The target is RNA 2',3'-cyclic phosphodiesterase from Acidilobus, possibly just one domain of it.

Target sequence: MRAFIAVDIDRPELVSKLKELEQELESTRVRMKLVEPENFHITLRFLGEIPDSAVSDIRSGVLPKLRFKPFTLKLSGVGAFPSPNLARVIWVGIVQGFDELKSIRDQLDKLLKDTGIKYESGEEFTPHITIARLKERSNPEVAKFVLEHSSYEVGEMVVNAVRLKKSILTPRGPIYETIAEAHVE

Starting minibinder: QEKEKLKKLLIELIKLNEKYEEKEGGPGSGSPGNMTEKEYFEYESELKKIVKKYTKKDLEKALDYLEKAVDNSGEYFMLFYDLKNIVDEKYN

Here is the predicted structure of the unmutated complex.
Amino acid sequence: MRAFIAVDIDRPELVSKLKELEQELESTRVRMKLVEPENFHITLRFLGEIPDSAVSDIRSGVLPKLRFKPFTLKLSGVGAFPSPNLARVIWVGIVQGFDELKSIRDQLDKLLKDTGIKYESGEEFTPHITIARLKERSNPEVAKFVLEHSSYEVGEMVVNAVRLKKSILTPRGPIYETIAEAHVE
Amino acid sequence: QEKEKLKKLLIELIKLNEKYEEKEGGPGSGSPGNMTEKEYFEYESELKKIVKKYTKKDLEKALDYLEKAVDNSGEYFMLFYDLKNIVDEKYN
């Protein structure tokens, strides 16, 4: 199965603000695929295609061993990968919670070594929430949108769960199913 | 023979996509999409090299295959649009 480990962005107030950004982004008239409201998340690690034995190892030996306290995640600012002038992916960033997310990601890397799962474990970490993927080359209107919203405040949430997600591709976009969770109080 | 040529082209495109998929953060991957401008230009250069090796007719068959994959499963979303943009620019 295709799997990743993530923090879901599922508070209704945050989802509503992200949807408002998506609606405004459509006014640029660039063809794009918007992320569905049920799919907003921050990816900590993408695992790719993994066997059922790896899923079992993560459920029993990785997620239960994560150690973190609930923390505040503040969402602010619109950005683009690879850049505003070359936008392919439009995203929302964070202004608080980076150190906590990075600590969890570093723990995941140590724990995942014991599973034998092979995944890209590069050092760079840019936590973000994808909101759109462009179907065509970007234009100055998209770059203007990104730069004008570089400090746009979305809101905040307490992070108290890290989840193993299954990704199911469909013509209407991906469906993400939570198949295991590390929850803290 | 035509079928074999299309298969060879699709293999090249899919291997290129796999090389950059984890960095690109494509649809349904769950990946963070950490691709830099340098990495994007390297990817685009490699894609253009593949395009130069094949005829317009071959490239249109590959686009048709990738479009069906996008429409049926969402697979190859960014590869399809990247290839489409390059082919359109070359022949339009």

All structures here are computer-generated, and all binding effects are predicted from them rather than measured.

F41, in the binder's second helix, rests against target L86. Is F41M predicted to make a weaker binder? Not weaker, just equivalent, so the starting design remains the template, the best design so far. Methionine only grazes L86, but new packing elsewhere, including binder P27 against target F46, may compensate.

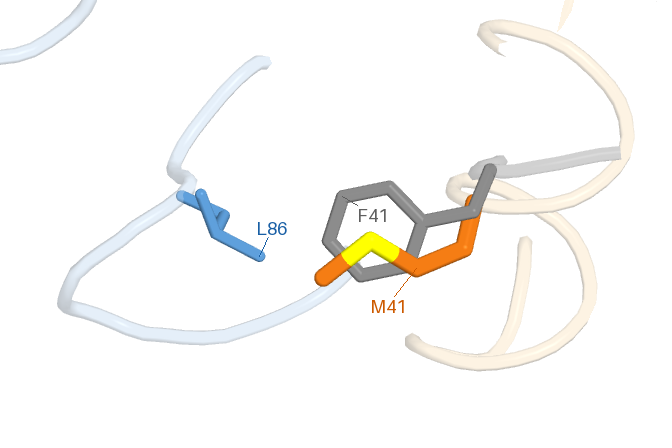
F41M beside target L86, with the old side chain gray, the new one orange and target residues blue. These views use one predicted model apiece and draw its polar contacts as dashes; the text counts only contacts that most of the models share.

Binder A69, in helix 3, has no lasting target contact, while N85, in helix 4, brushes target K135, E136 and R137. Is A69Y+N85F a predicted improvement over the template? No, it is a step backward. The variant has no reliable pose, so contacts cannot show which added ring is at fault.

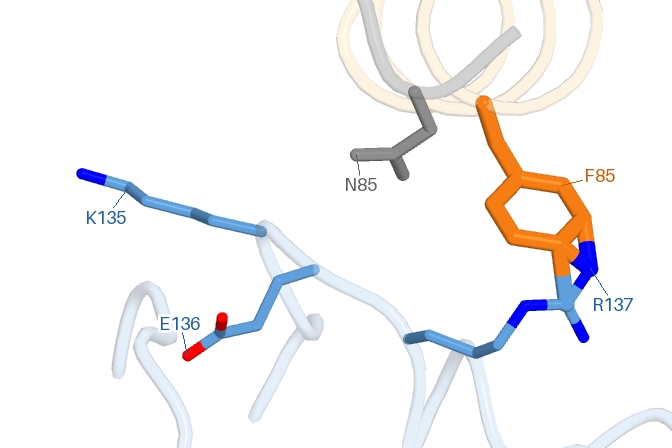
N85F with target K135, E136 and R137.

In helix 1, binder E21 forms a salt bridge with target R2, and loop residue S73 makes a backbone hydrogen bond with target T170. Does E21I+S73T weaken the modelled interaction? No, it is essentially unaffected, and the template stays. The pose shifts and both bonds disappear, though a new salt bridge from binder E24 to target R105 may offset them.

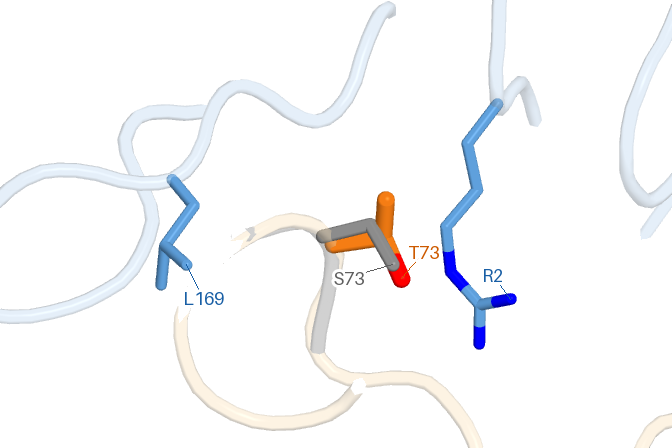
S73T with target R2 and L169, the old binder laid onto the new pose.

Binder loop residue P32 lightly touches target F81 and H128. Y40, in helix 2, lies against target R88 and hydrogen-bonds to R137. Would P32M+Y40R be expected to raise or lower binding? Lower it sharply, most likely. No dependable pose emerges. Arginine may be repelled by the target's arginines, and losing proline may loosen the loop.

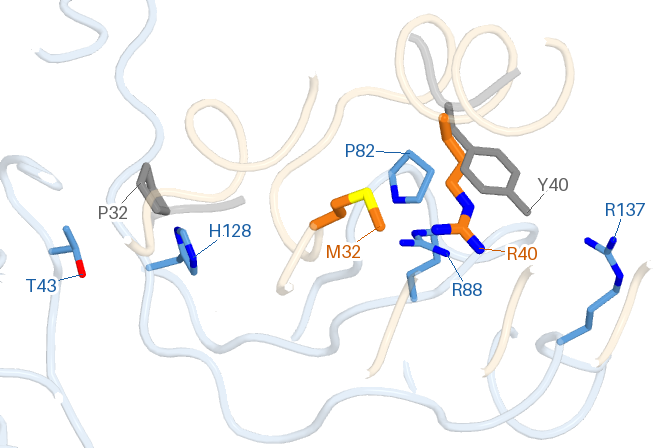
P32M+Y40R laid onto the earlier pose, with target R88, H128 and R137.

Binder N72, ending helix 3, skims target T170 and P171. What would you expect N72L to do to binding? Probably nothing, and the template is unchanged. Leucine also reaches target L169, but every contact remains faint, suggesting little opportunity to bury a hydrophobic side chain.

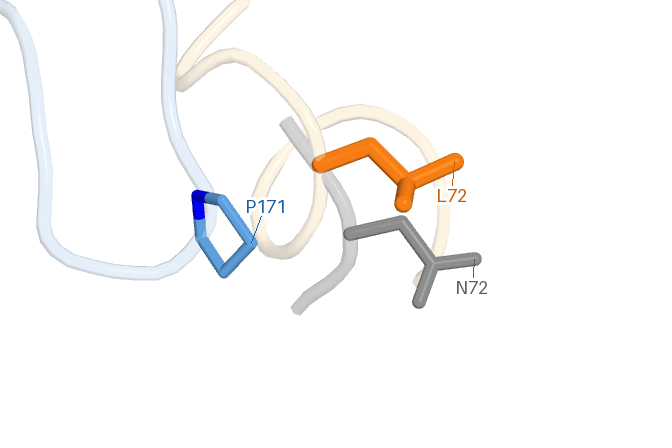
N72L beside target P171.

Binder E44, in helix 2, pairs with the charge of target R137, and M78, in helix 4, leans on target R88. Is E44I+M78F predicted to give a weaker binder? Stronger, in fact, and it becomes the template. In a shifted pose, I44 has no steady contact, while F78 packs against target R88, V89 and R133, and binder F77 gains target L134. The broad ring plausibly suits valine and the arginines' hydrocarbon stems, although neither replacement is tested alone.

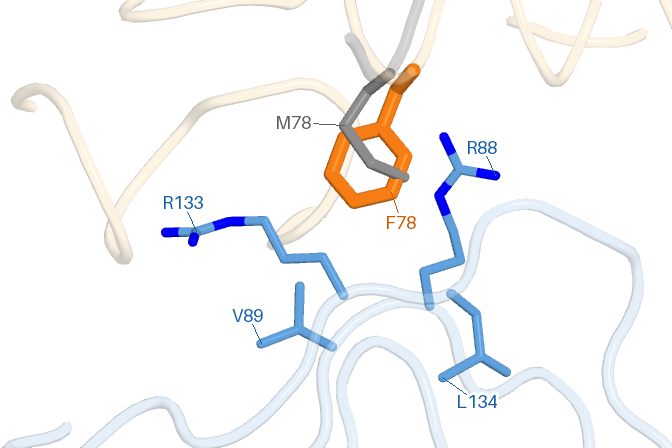
M78F among target R88, V89, R133 and L134.

G26, in the binder loop after helix 1, now just grazes target F46. Is G26D an improvement in predicted binding? Yes, a large one, and it is carried forward. The pose moves: binder G25 regains a backbone hydrogen bond to target R133, and binder E21 settles against target F46. D26 itself only brushes R133, so the benefit may come from a less flexible loop or a favorable nearby charge.

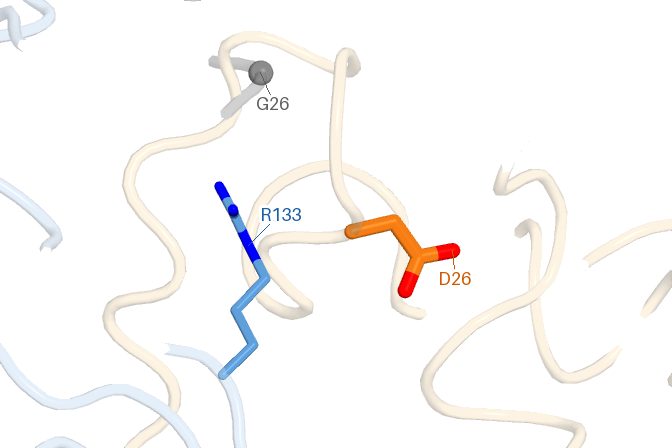
G26D near target R133, the old binder laid onto the new pose.

Binder D26 has only that light contact with target R133. Does D26Y weaken the computed interaction? Yes, and the template keeps aspartate. Tyrosine hydrogen-bonds to target R2 and lies against L169, so the contacts do not explain the decline. Losing a negative charge near arginines might matter in this template.

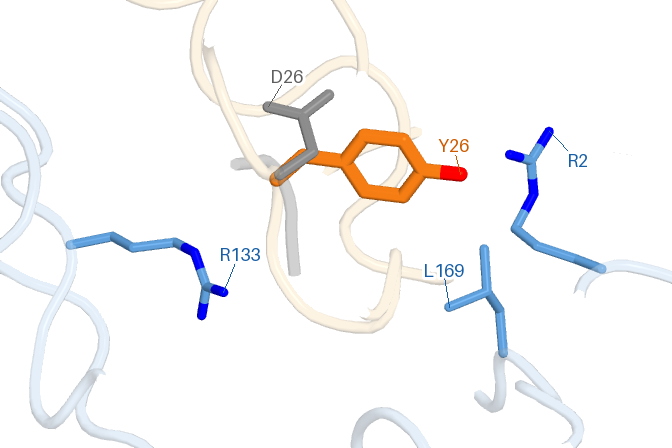
D26Y with target R2, R133 and L169.

Binder K5, in helix 1, has no steady contact, D26 brushes target R133, and N85 now rests on target R137. Would K5I+D26Y+N85Y be expected to raise or lower binding? Lower it greatly, most likely. Y26 packs against target R2 and F46, Y85 hydrogen-bonds to R137, and I5 makes no lasting contact. The pose shifts, however, pulling binder E21 and E22 off target F46 and breaking the bond from binder G25 to target R133, which may outweigh the gains.

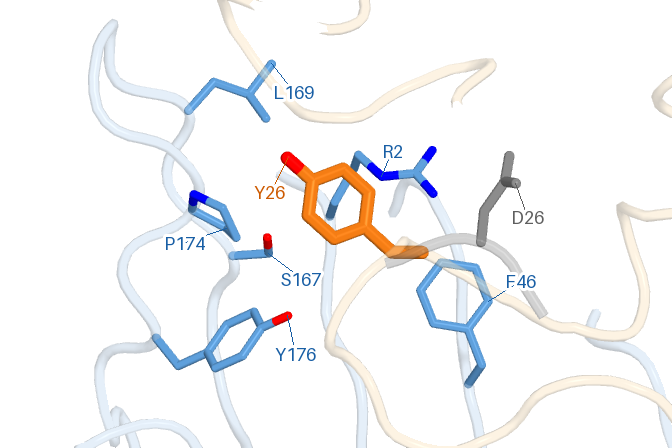
D26Y with target R2, F46 and L169, the old binder laid onto the new pose.

In helix 2, binder E37 contacts target P82, S83 and L86, hydrogen-bonding to S83, while Y40 covers target P82, L86 and R88. In helix 4, F77 nestles against target K33, R133, L134 and K135. What should E37L+Y40D+F77T do to predicted binding? Probably weaken it severely. No trustworthy pose is found. Removing both rings and a hydrogen-bonding group likely strips away too much of the interface.

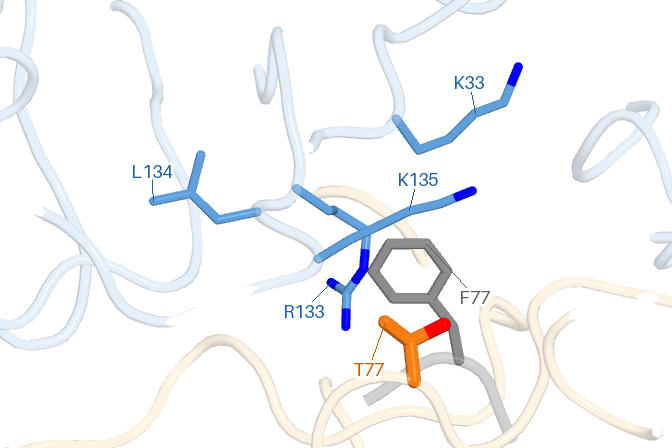
F77T with target K33, R133, L134 and K135.

Binder D71, in helix 3, is barely in reach of target P171, and F77 occupies the patch around target L134. Is D71V+F77Q predicted to make a weaker binder? Yes, far weaker, again without a reliable pose. Polar glutamine probably cannot replace the ring's packing against leucine and long basic side chains, though valine may share the blame.

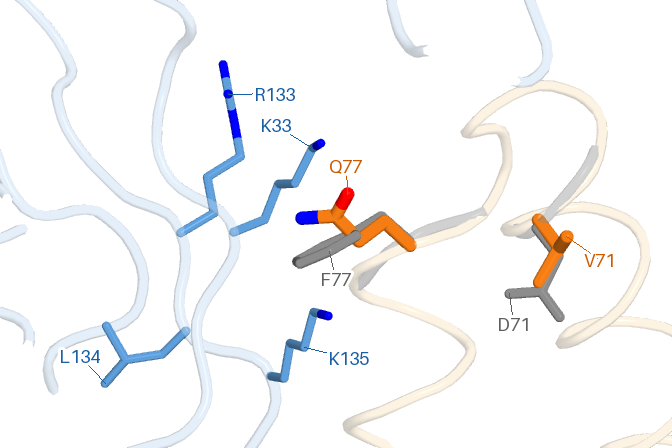
D71V+F77Q laid onto the earlier pose, with target K33, R133, L134 and K135.

Binder E22, in helix 1, lies against target F46 and the like-charged E120, while P32's backbone hydrogen-bonds to target H128. Is E22G+P32S a predicted improvement? No, it is a setback. In the altered pose, G22 hardly reaches E120 and S32 bonds to target R88 instead. Binder D26 gains a salt bridge with target R133, but binder G25 and P27 lose that arginine. Both replacements add flexibility, which may unsettle the loop.

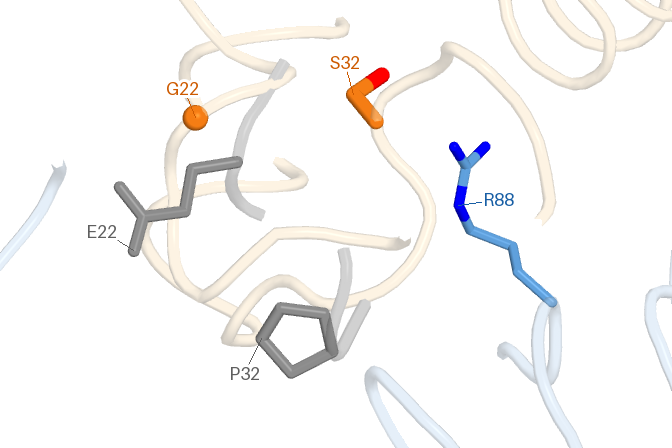
E22G+P32S with target R88, the old binder laid onto the new pose.

Binder E21 packs against target F46, loop residue T36 skims target P82, and F41 rests on target L86. Does E21D+T36Q+F41N weaken the modelled interaction? Yes, greatly. Q36 reaches target F81 and hydrogen-bonds to T126, but the shorter D21 and polar N41 lose their partners. The pose also shifts, separating binder G25 and P27 from target R133. These losses probably dominate.

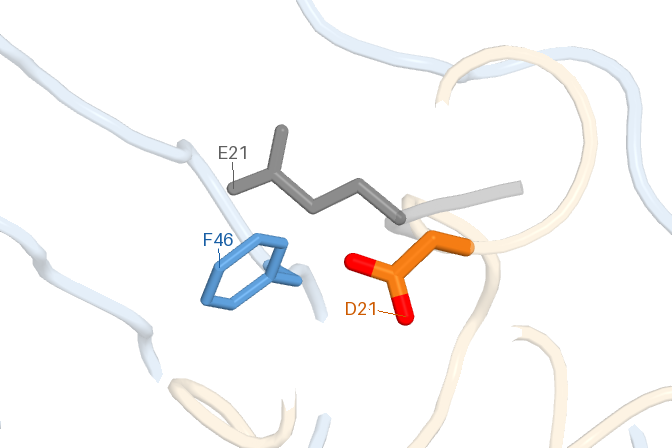
E21D beside target F46.

Binder E24, in helix 1, lightly touches target R88 and V89, D26 grazes target R133, and N85 leans on target R137. Would E24L+D26Y+N85Y be expected to raise or lower binding? Raise it greatly, most likely, and this becomes the template. L24's contacts stay light, Y26 hydrogen-bonds to target R2, and Y85 packs against R137. Binder E75 also gains a salt bridge with target R2, and P27 reaches target K33. The same tyrosines fared badly in the round with K5I, so their value seems to depend on accompanying replacements, perhaps through preserving the pose.

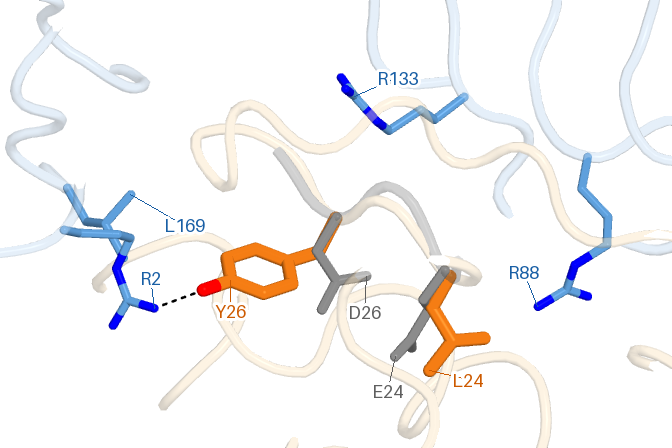
E24L+D26Y with target R2, R88, R133 and L169.

Binder loop residue N34 sits on target F81 and hydrogen-bonds to E123, while Y85 lies against target R137. What would you expect N34S+Y85D to do to binding? Probably weaken it, so the template stands. D85 adds a salt bridge with R137, but S34 loses the bond to E123 and binder G25 loses its bond to target R133. The added charge pairing apparently cannot make up the difference.

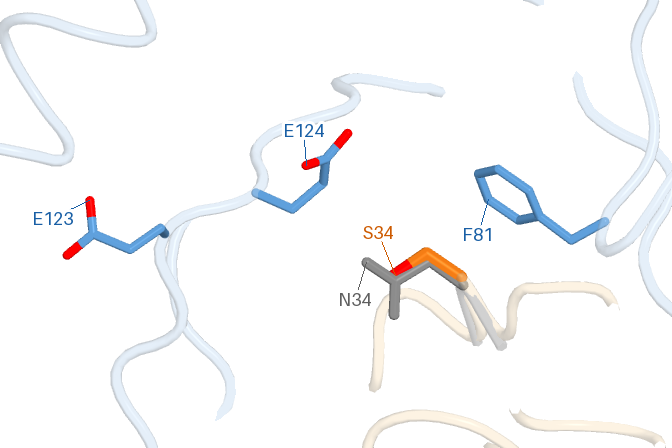
N34S with target F81, E123 and E124.

Binder loop residue P27 packs against target K33 and R133, V70 in helix 3 has no steady contact, and F78 covers target R88, V89 and R133. Is P27I+V70A+F78M predicted to make a weaker binder? Yes, much weaker. I27 adds target P174 and A70 stays out of contact, but M78 keeps only R88, and binder E75 loses target R2. This fits a role for the ring at 78, without isolating it.

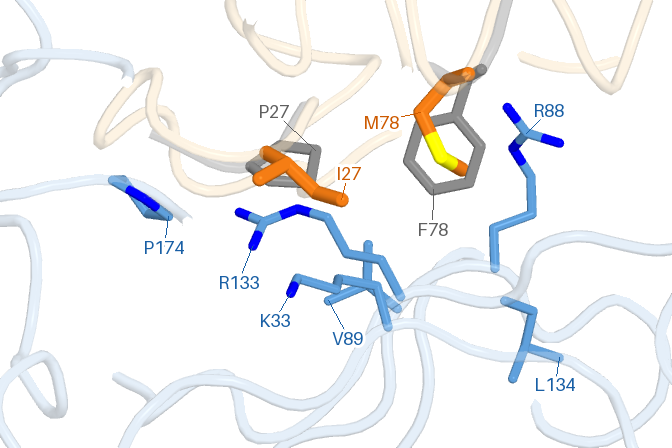
P27I+F78M with target K33, R88, V89, R133 and P174.

The best design overall is the template from the E24L+D26Y+N85Y round. It differs from the start by E24L+G26Y+E44I+M78F+N85Y and is predicted to bind far better, with a confidently modelled interface.

Final sequence: QEKEKLKKLLIELIKLNEKYEEKLGYPGSGSPGNMTEKEYFEYISELKKIVKKYTKKDLEKALDYLEKAVDNSGEYFFLFYDLKYIVDEKYN

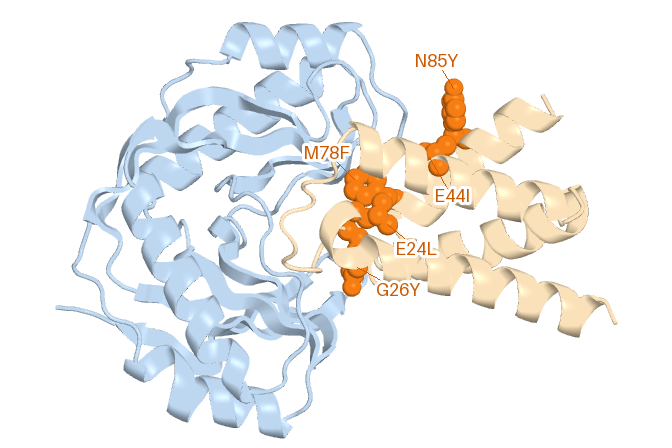
The final complex, with the target pale blue, the binder pale orange and side chains that differ from the start as orange spheres.

The predictions favor aromatic binder side chains against this target's basic and hydrophobic surface: F77 at target K33 and R133 through K135, F78 at R88, V89 and R133, Y40 at L86 and R88, and Y85 at R137. Binder position 41 accepts phenylalanine or methionine against target L86. Since most replacements come in groups, these preferences are largely inferences.

They also favor a binder loop that keeps G25's backbone bonded to target R133, with prolines at 27 and 32 and N34 bonded to target E123. Position 26 does well with aspartate, or with tyrosine alongside L24 and Y85. Binder acids complete the modelled interface, with E21 and E75 at target R2, E37 at S83, and D82 at R88.

The predictions argue against polar residues at binder position 77, charged ones at 40, and combinations that loosen the loop or trade broad packing for an extra polar bond.